Client: The target is an archaeal UPF0175 family protein, with this sequence: MVKVISIEVPEGLDEKDARLAIAIEAFRRELISVGKAAELAGIPLQTFIEELRKRGIPAYRYDDEEAMRELEIGTS

The starting binder is: SEARLWAIIRIAKEALEQILIIASEYGYTDDLAEEKELYRLLLRAGKKMSPEEAKEEFEEIEESFREKAKEQGGKEAIEGLMEYLQ

This is the structural model for those sequences.
């Protein structure tokens, strides 16, 4: 079961903004995948990826050097 | 060449993003392990071809995947694609 919290937020931060902030932080901490983060934020995946792009956060965090090594290991 | 392999990496990341977006349109919510494995499978498939061939092949896969996801749901389509790429 997921954790449920109740917090009071200032009037300048509506529920949608709060959900997005929590989802982005959880994603940034690598606690959840980008797909799960979009679900948590309550928005389509493509929209969530755009929100990440606006903030300079990569949607896919795969290590390029590890990917290159994966390809080189399999290269004869 | 190393340049070819970097091109394959870029193409595979692009394909992965599109596949996951399509799957989410049909109810799929991924997890980190499954996402990473699909990426590895795309990398391995793309390694077998030129970057140009990989781009064309992955575009065809994306089109076929959309039809599968629409028909079976995103989760089933992802599992089928991963089996196909084995």
């Amino acid at each position: 079961m997921v954790k449920v919290i109740s917090i009071e937020v200032p009037e300048g931060l509506d529920e949608k903004d709060a959900r997005l902030a929590i989802a982005i932080e959880a994603f940034r901490r690598e606690l959840i995948s980008v797909g799960k983060a979009a679900e948590l934020a309550g928005i389509p995946l493509q929209t969530f990826i755009e929100e990440l792009r606006k903030r300079g956060i990569p949607a896919y965090r795969y290590d390029d050097e590890e990917a290159m090594r994966e390809l080189e290991i399999g290269t004869s | 060449s190393e340049a070819r392999l970097w091109a394959i990496i870029r193409i595979a990341k692009e394909a992965l993003e599109q596949i996951l977006i399509i799957a989410s349109e049909y109810g799929y919510t991924d997890d980190l392990a499954e996402e990473k494995e699909l990426y590895r499978l795309l990398l391995r498939a793309g390694k077998k071809m030129s970057p140009e061939e990989a781009k064309e092949e992955f575009e065809e896969i994306e089109e076929s995947f959309r039809e599968k996801a629409k028909e079976q749901g995103g989760k089933e389509a992802i599992e089928g694609l991963m089996e196909y790429l084995q």

Consultant: Every structure and outcome here comes from computed predictions, not from measurements of binding.

Client: What happens with arginine in place of the binder's Lys47?

Consultant: Lys47, on helix 2, lies against the target's Leu71 and Gly74 and hydrogen-bonds to the glycine's backbone. The mutant ranks better and becomes the current lead. Arginine keeps the same contacts, with small shifts elsewhere, so they don't clearly explain the gain.

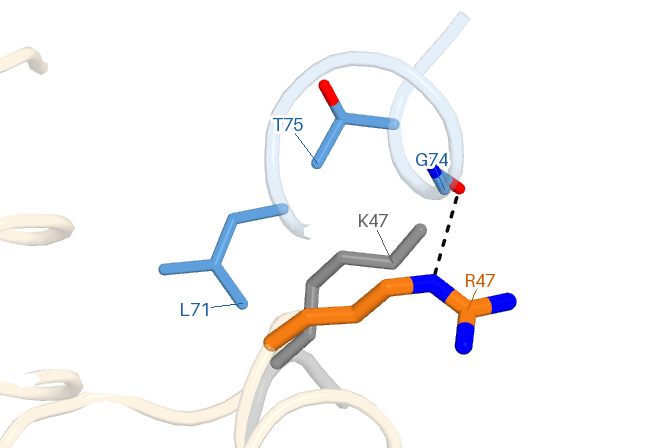
Arginine (orange) in place of binder Lys47 (gray), with target Leu71, Gly74 and Thr75 in blue. The close-ups each come from a single predicted structure, whose polar contacts are dashed; only those that persist from model to model count as bonds in the text.

Client: What about arginine in place of Tyr39 and methionine in place of Arg47?

Consultant: Tyr39, also on helix 2, rests on target Tyr62 and Ala67, while Arg47 holds that backbone bond. Predicted affinity falls steeply, and no reliable binding pose emerges. Putting a charge on a largely nonpolar patch could hurt, as could losing a hydrogen-bond donor.

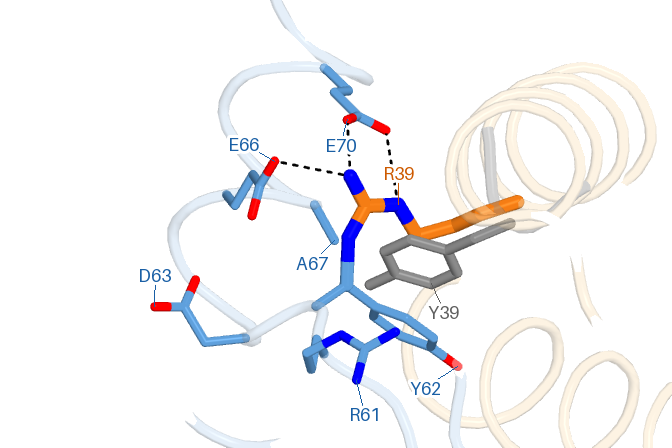
Arginine in place of binder Tyr39, near target Tyr62, Glu66 and Ala67.

Client: And serine in place of Asp31, with methionine in place of Glu35?

Consultant: Asp31, in the loop, grazes target Ser33 and Lys36. Glu35, on helix 2, contacts target Tyr60 and Tyr62 and hydrogen-bonds to the latter. This mutant ranks worse than the current lead. Serine only grazes Ser33, and methionine keeps Tyr60 but loses Tyr62. The missing bond to the tyrosine is a plausible cause, though neither mutation is isolated.

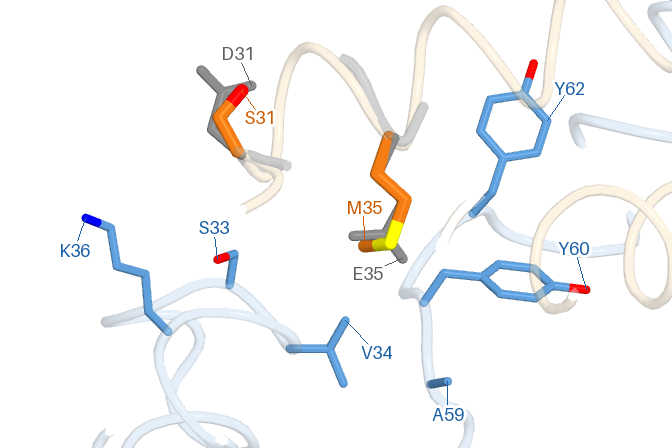
Methionine in place of binder Glu35 and serine in place of Asp31, near target Ser33, Tyr60 and Tyr62.

Client: Suppose helix 1 has isoleucine in place of Glu2, aspartate in place of Glu17 and tyrosine in place of Ile21.

Consultant: Glu2 brushes target Met68. Glu17 meets target Ile49 and Tyr60 and forms a salt bridge with Arg53, while Ile21 nestles against target Leu45, Gln46 and Ile49. The predicted effect is negative, and the pose is too uncertain to read. Aspartate may be too short for the bridge, or tyrosine too bulky for its site.

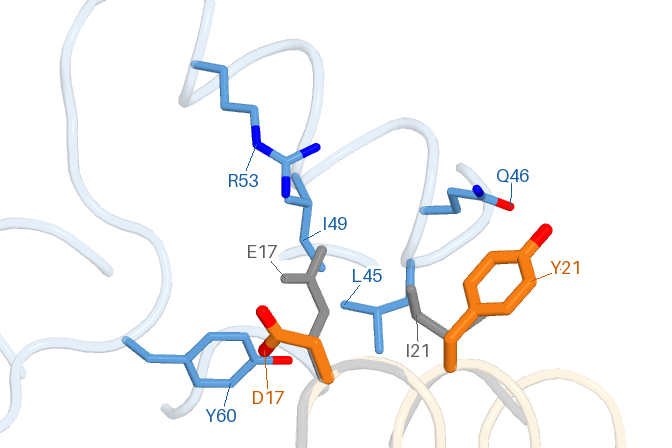
Tyrosine in place of binder Ile21 and aspartate in place of Glu17, overlaid on the earlier pose beside target Leu45, Ile49 and Arg53.

Client: How about alanine in place of Trp6 and histidine in place of Arg44?

Consultant: Trp6, on helix 1, covers target Asp64 and Met68, and Arg44, on helix 2, pairs with target Glu70. The ranking is essentially unchanged, so the current lead stays. Alanine makes no lasting contact, and histidine just skims target Leu71. Apparently neither the large ring nor this salt bridge is essential.

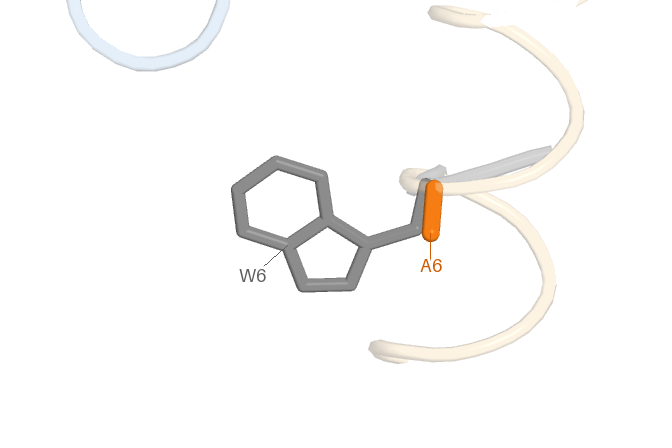
Alanine in place of binder Trp6, with the old binder overlaid on the new pose.

Client: What of tyrosine in place of Ile21, tryptophan in place of Leu32 and tyrosine in place of Arg44?

Consultant: Ile21 sits against target Leu45, Gln46 and Ile49; Leu32, on helix 2, against target Ile32 and Ser33; and Arg44 against target Glu70. The mutant is inferior by the score, with no dependable pose. Three aromatic side chains may crowd the interface. Tyrosine at 21 now appears in two losing mutants, but never alone.

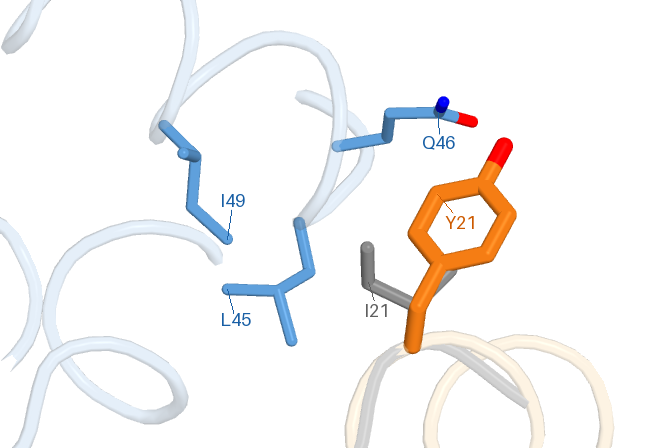
Tyrosine in place of binder Ile21, overlaid on the earlier pose beside target Leu45, Gln46 and Ile49.

Client: And serine in place of Leu32, with phenylalanine in place of Leu43?

Consultant: Leu32 touches target Ile32 and Ser33, and Leu43, further along helix 2, fits against target Ala67 and Leu71. This pair ranks far worse, and its placement is uncertain. Phenylalanine may not fit where leucine does, and serine may be too small to reach the target's loop.

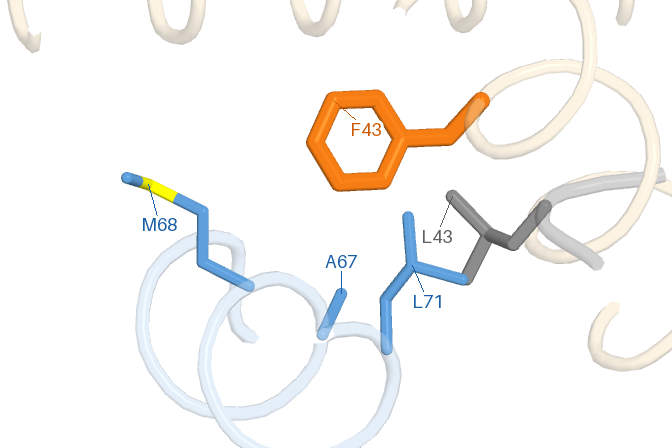
Phenylalanine in place of binder Leu43, near target Ala67, Met68 and Leu71.

Client: What does aspartate in place of Leu20 do?

Consultant: Leu20, on helix 1, leans on target Tyr60. Predicted affinity falls sharply, leaving no trustworthy pose. A carboxylate is costly to take out of water unless its neighbours compensate, and in the current lead they presumably don't.

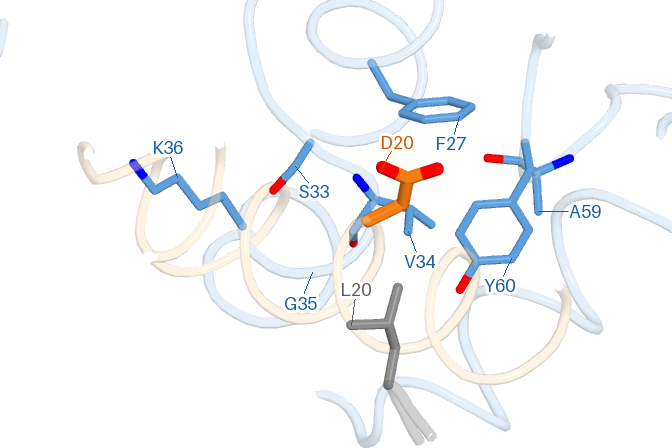
Aspartate in place of binder Leu20, overlaid on the earlier pose near target Val34, Gly35 and Tyr60.

Client: How about tyrosine in place of Leu5 and phenylalanine in place of Asp30?

Consultant: Leu5, on helix 1, contacts target Met68 and Leu71, and the loop residue Asp30 bonds through its backbone to target Ser33. Predicted affinity rises, and both mutations join the current lead. Tyrosine keeps leucine's partners and extends to target Glu72 and Thr75, while phenylalanine preserves the backbone bond. Wider coverage of the target's helix may help, though so may removing the loop's charge.

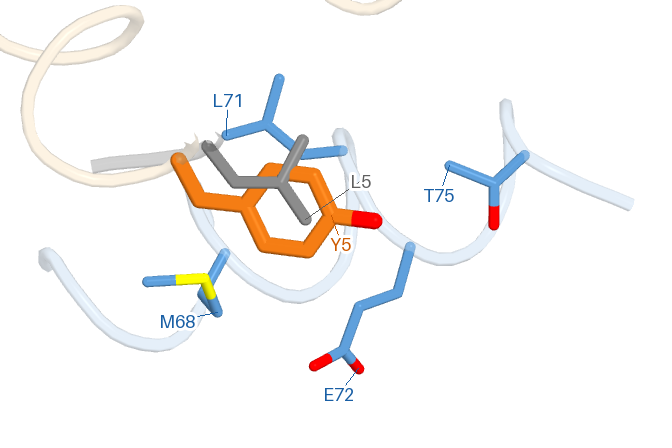
Tyrosine in place of binder Leu5, with target Met68, Leu71, Glu72 and Thr75.

Client: What happens with aspartate in place of Leu20 and lysine in place of Leu32?

Consultant: Leu20 still rests on target Tyr60, and Leu32 on target Ile32 and Ser33. The mutant is superior by the score, so both mutations are kept. Asp20 contacts target Leu45 and hydrogen-bonds to Tyr60. Lys32 retains leucine's contacts, as its long carbon chain allows, and adds a bond to the backbone of target Glu30.

The same aspartate is very costly in the earlier setting, so context matters. Perhaps gaining Lys32 and losing Asp30 lets the binder accommodate a new negative charge. Whether aspartate itself helps or is merely tolerated remains open.

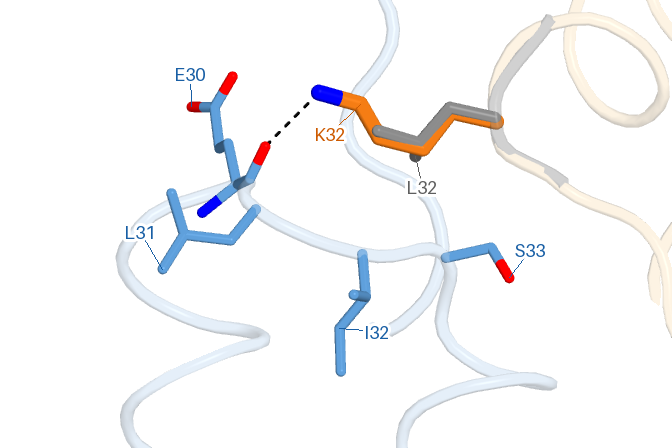
Lysine in place of binder Leu32, beside target Glu30, Leu31, Ile32 and Ser33.

Client: And lysine in place of Glu2, glutamate in place of Asp20 and glutamine in place of Arg44?

Consultant: Glu2 skims target Met68, Asp20 meets target Leu45 and Tyr60, and Arg44 bridges to target Glu70. The combination ranks worse. Lysine settles against Met68, glutamate keeps the Tyr60 bond but loses Leu45, and glutamine hardly reaches Glu70. Since that bridge seems dispensable in the histidine mutant, a poorer fit at position 20 is a reasonable suspect.

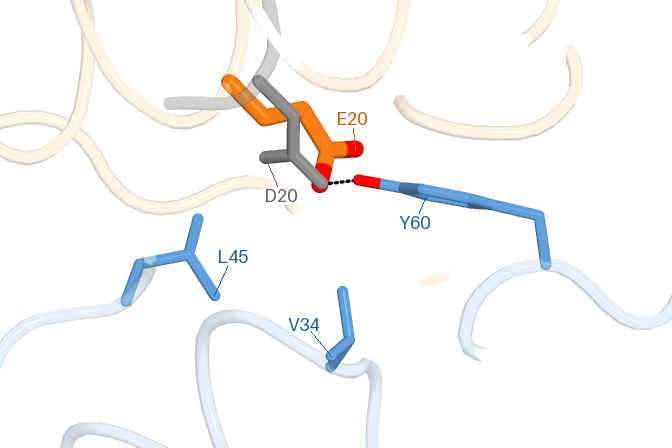
Glutamate in place of binder Asp20, near target Val34, Leu45 and Tyr60.

Client: What about serine in place of Tyr5 and phenylalanine in place of Asp20?

Consultant: Tyr5 spans target Met68, Leu71 and Glu72 and bonds to Thr75; Asp20 touches target Leu45 and bonds to Tyr60. The predicted effect is strongly negative. Serine reaches only Met68, and phenylalanine only Tyr60, without the bond. Binder Glu35 also loses its bond to target Tyr62. Two separate patches probably weaken together.

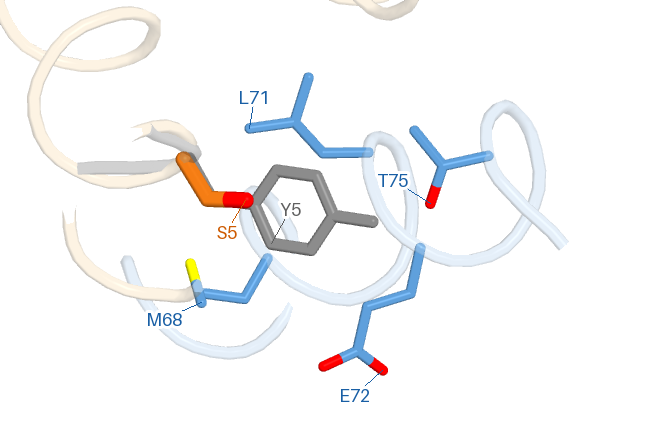
Serine in place of binder Tyr5, with target Met68, Leu71, Glu72 and Thr75.

Client: How does arginine in place of Glu2 fare?

Consultant: Glu2, at the start of helix 1, only brushes target Met68. Predicted affinity holds about level, and the mutation isn't kept. Arginine finds no stable partner, which may be why reversing the charge matters little, although binder Arg40 gains a salt bridge with target Glu70.

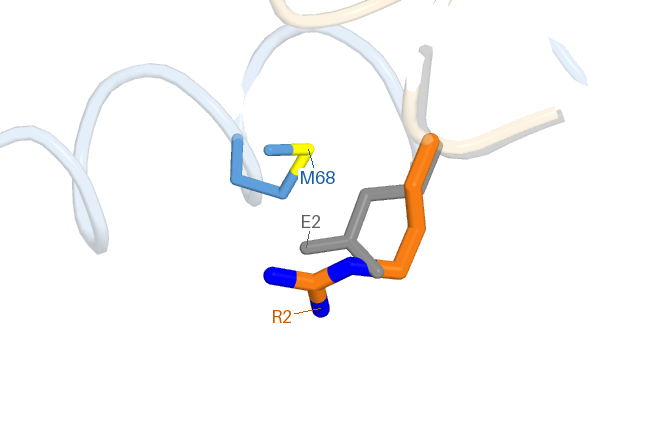
Arginine in place of binder Glu2, near target Met68.

Client: And arginine in place of Glu2, methionine in place of Trp6 and lysine in place of Ser64?

Consultant: Glu2 grazes target Met68, Trp6 lies over target Asp64 and Met68, and the binder's Ser64, on helix 3, has no regular target contact. This mutant ranks better and becomes the current lead. Arg2 now forms a salt bridge with target Glu65 and rests on Met68. Met6 keeps tryptophan's partners, Lys64 stays unengaged, and binder Arg40 again pairs with target Glu70.

The slimmer methionine may let arginine reach its partner, and extra positive charge may suit this acidic target helix. Arginine alone isn't enough, but the other two mutations can't be separated.

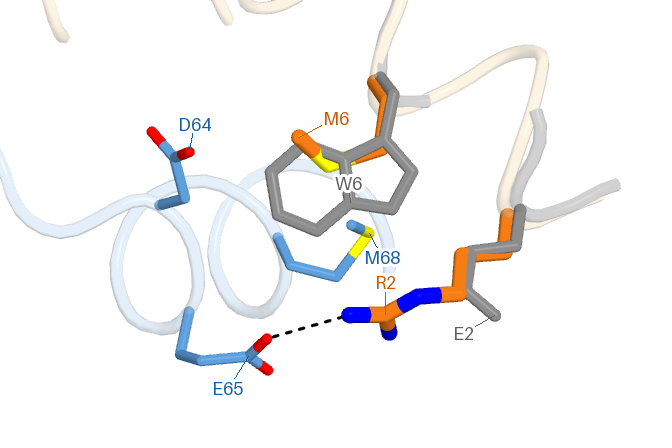
Methionine in place of binder Trp6 and arginine in place of Glu2, with target Asp64, Glu65 and Met68.

Client: What does alanine in place of Glu37 do?

Consultant: Glu37 is on helix 2 and makes no consistent contact with the target. The predicted effect is roughly neutral, and the current lead stands. Alanine makes none either, so the position probably matters little to the interface.

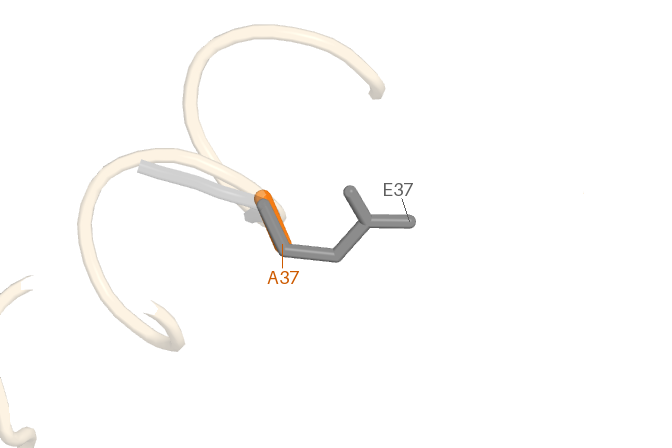
Alanine in place of binder Glu37.

Client: What about valine in place of Asp20 and lysine in place of Thr29?

Consultant: Asp20 contacts target Leu45 and bonds to Tyr60. Thr29, in the loop, tucks against target Gly35, Lys36 and Glu39, hydrogen-bonding to the glutamate. The mutant is far inferior by the score and has no convincing pose. Valine's side chain cannot hydrogen-bond, and lysine may be too long or be repelled by the target's Lys36; either could be responsible.

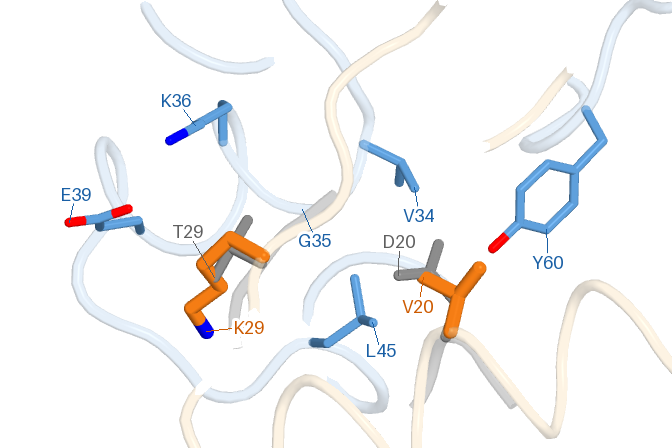
Lysine in place of binder Thr29 and valine in place of Asp20, near target Lys36, Glu39, Leu45 and Tyr60.

Client: Which design is best overall?

Consultant: The binder carrying Arg2, Tyr5, Met6, Asp20, Phe30, Lys32, Arg47 and Lys64. It ranks far better than the start, and its interface is confidently predicted.

Its sequence is: SRARYMAIIRIAKEALEQIDIIASEYGYTFDKAEEKELYRLLLRAGRKMSPEEAKEEFEEIEEKFREKAKEQGGKEAIEGLMEYLQ

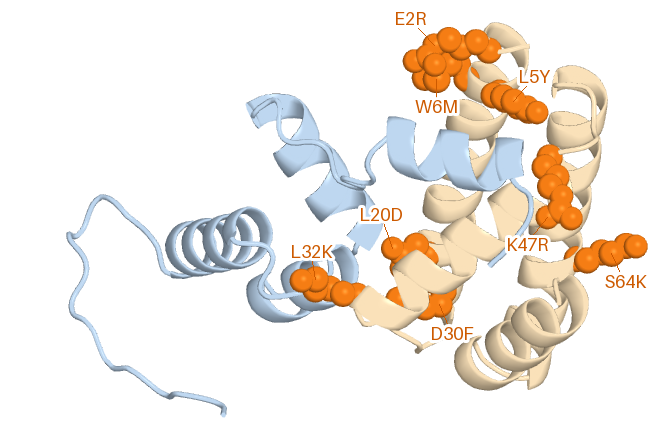
The final complex, with the target pale blue, the binder pale orange and side chains that differ from the start as orange spheres.

Client: So what does this target want from a binder?

Consultant: The predictions favor nonpolar cover for target Ala67, Met68 and Leu71, supplied by binder Tyr5, Met6, Ile9 and Leu43, with Arg47 alongside. Around that patch, positive binder residues at 2, 13, 36 and 40 meet target Glu65, Asp64, Glu66 and Glu70, respectively.

The target's Tyr60 and Tyr62 take both packing, from binder Leu16 and Tyr39, and hydrogen bonds, from binder Asp20 and Glu35. The predictions also favor keeping binder Glu17 by target Arg53, an aliphatic residue at binder 21 and a small polar one at 29, with binder Lys32 reaching the target's backbone.

They discourage bulky aromatics at binder positions 20, 21, 32 and 43, serine at 5 and arginine at 39, though all of that evidence comes from combined mutations. Aspartate at 20 calls for particular care, since it is favored only in binders that also carry Tyr5, Phe30 and Lys32.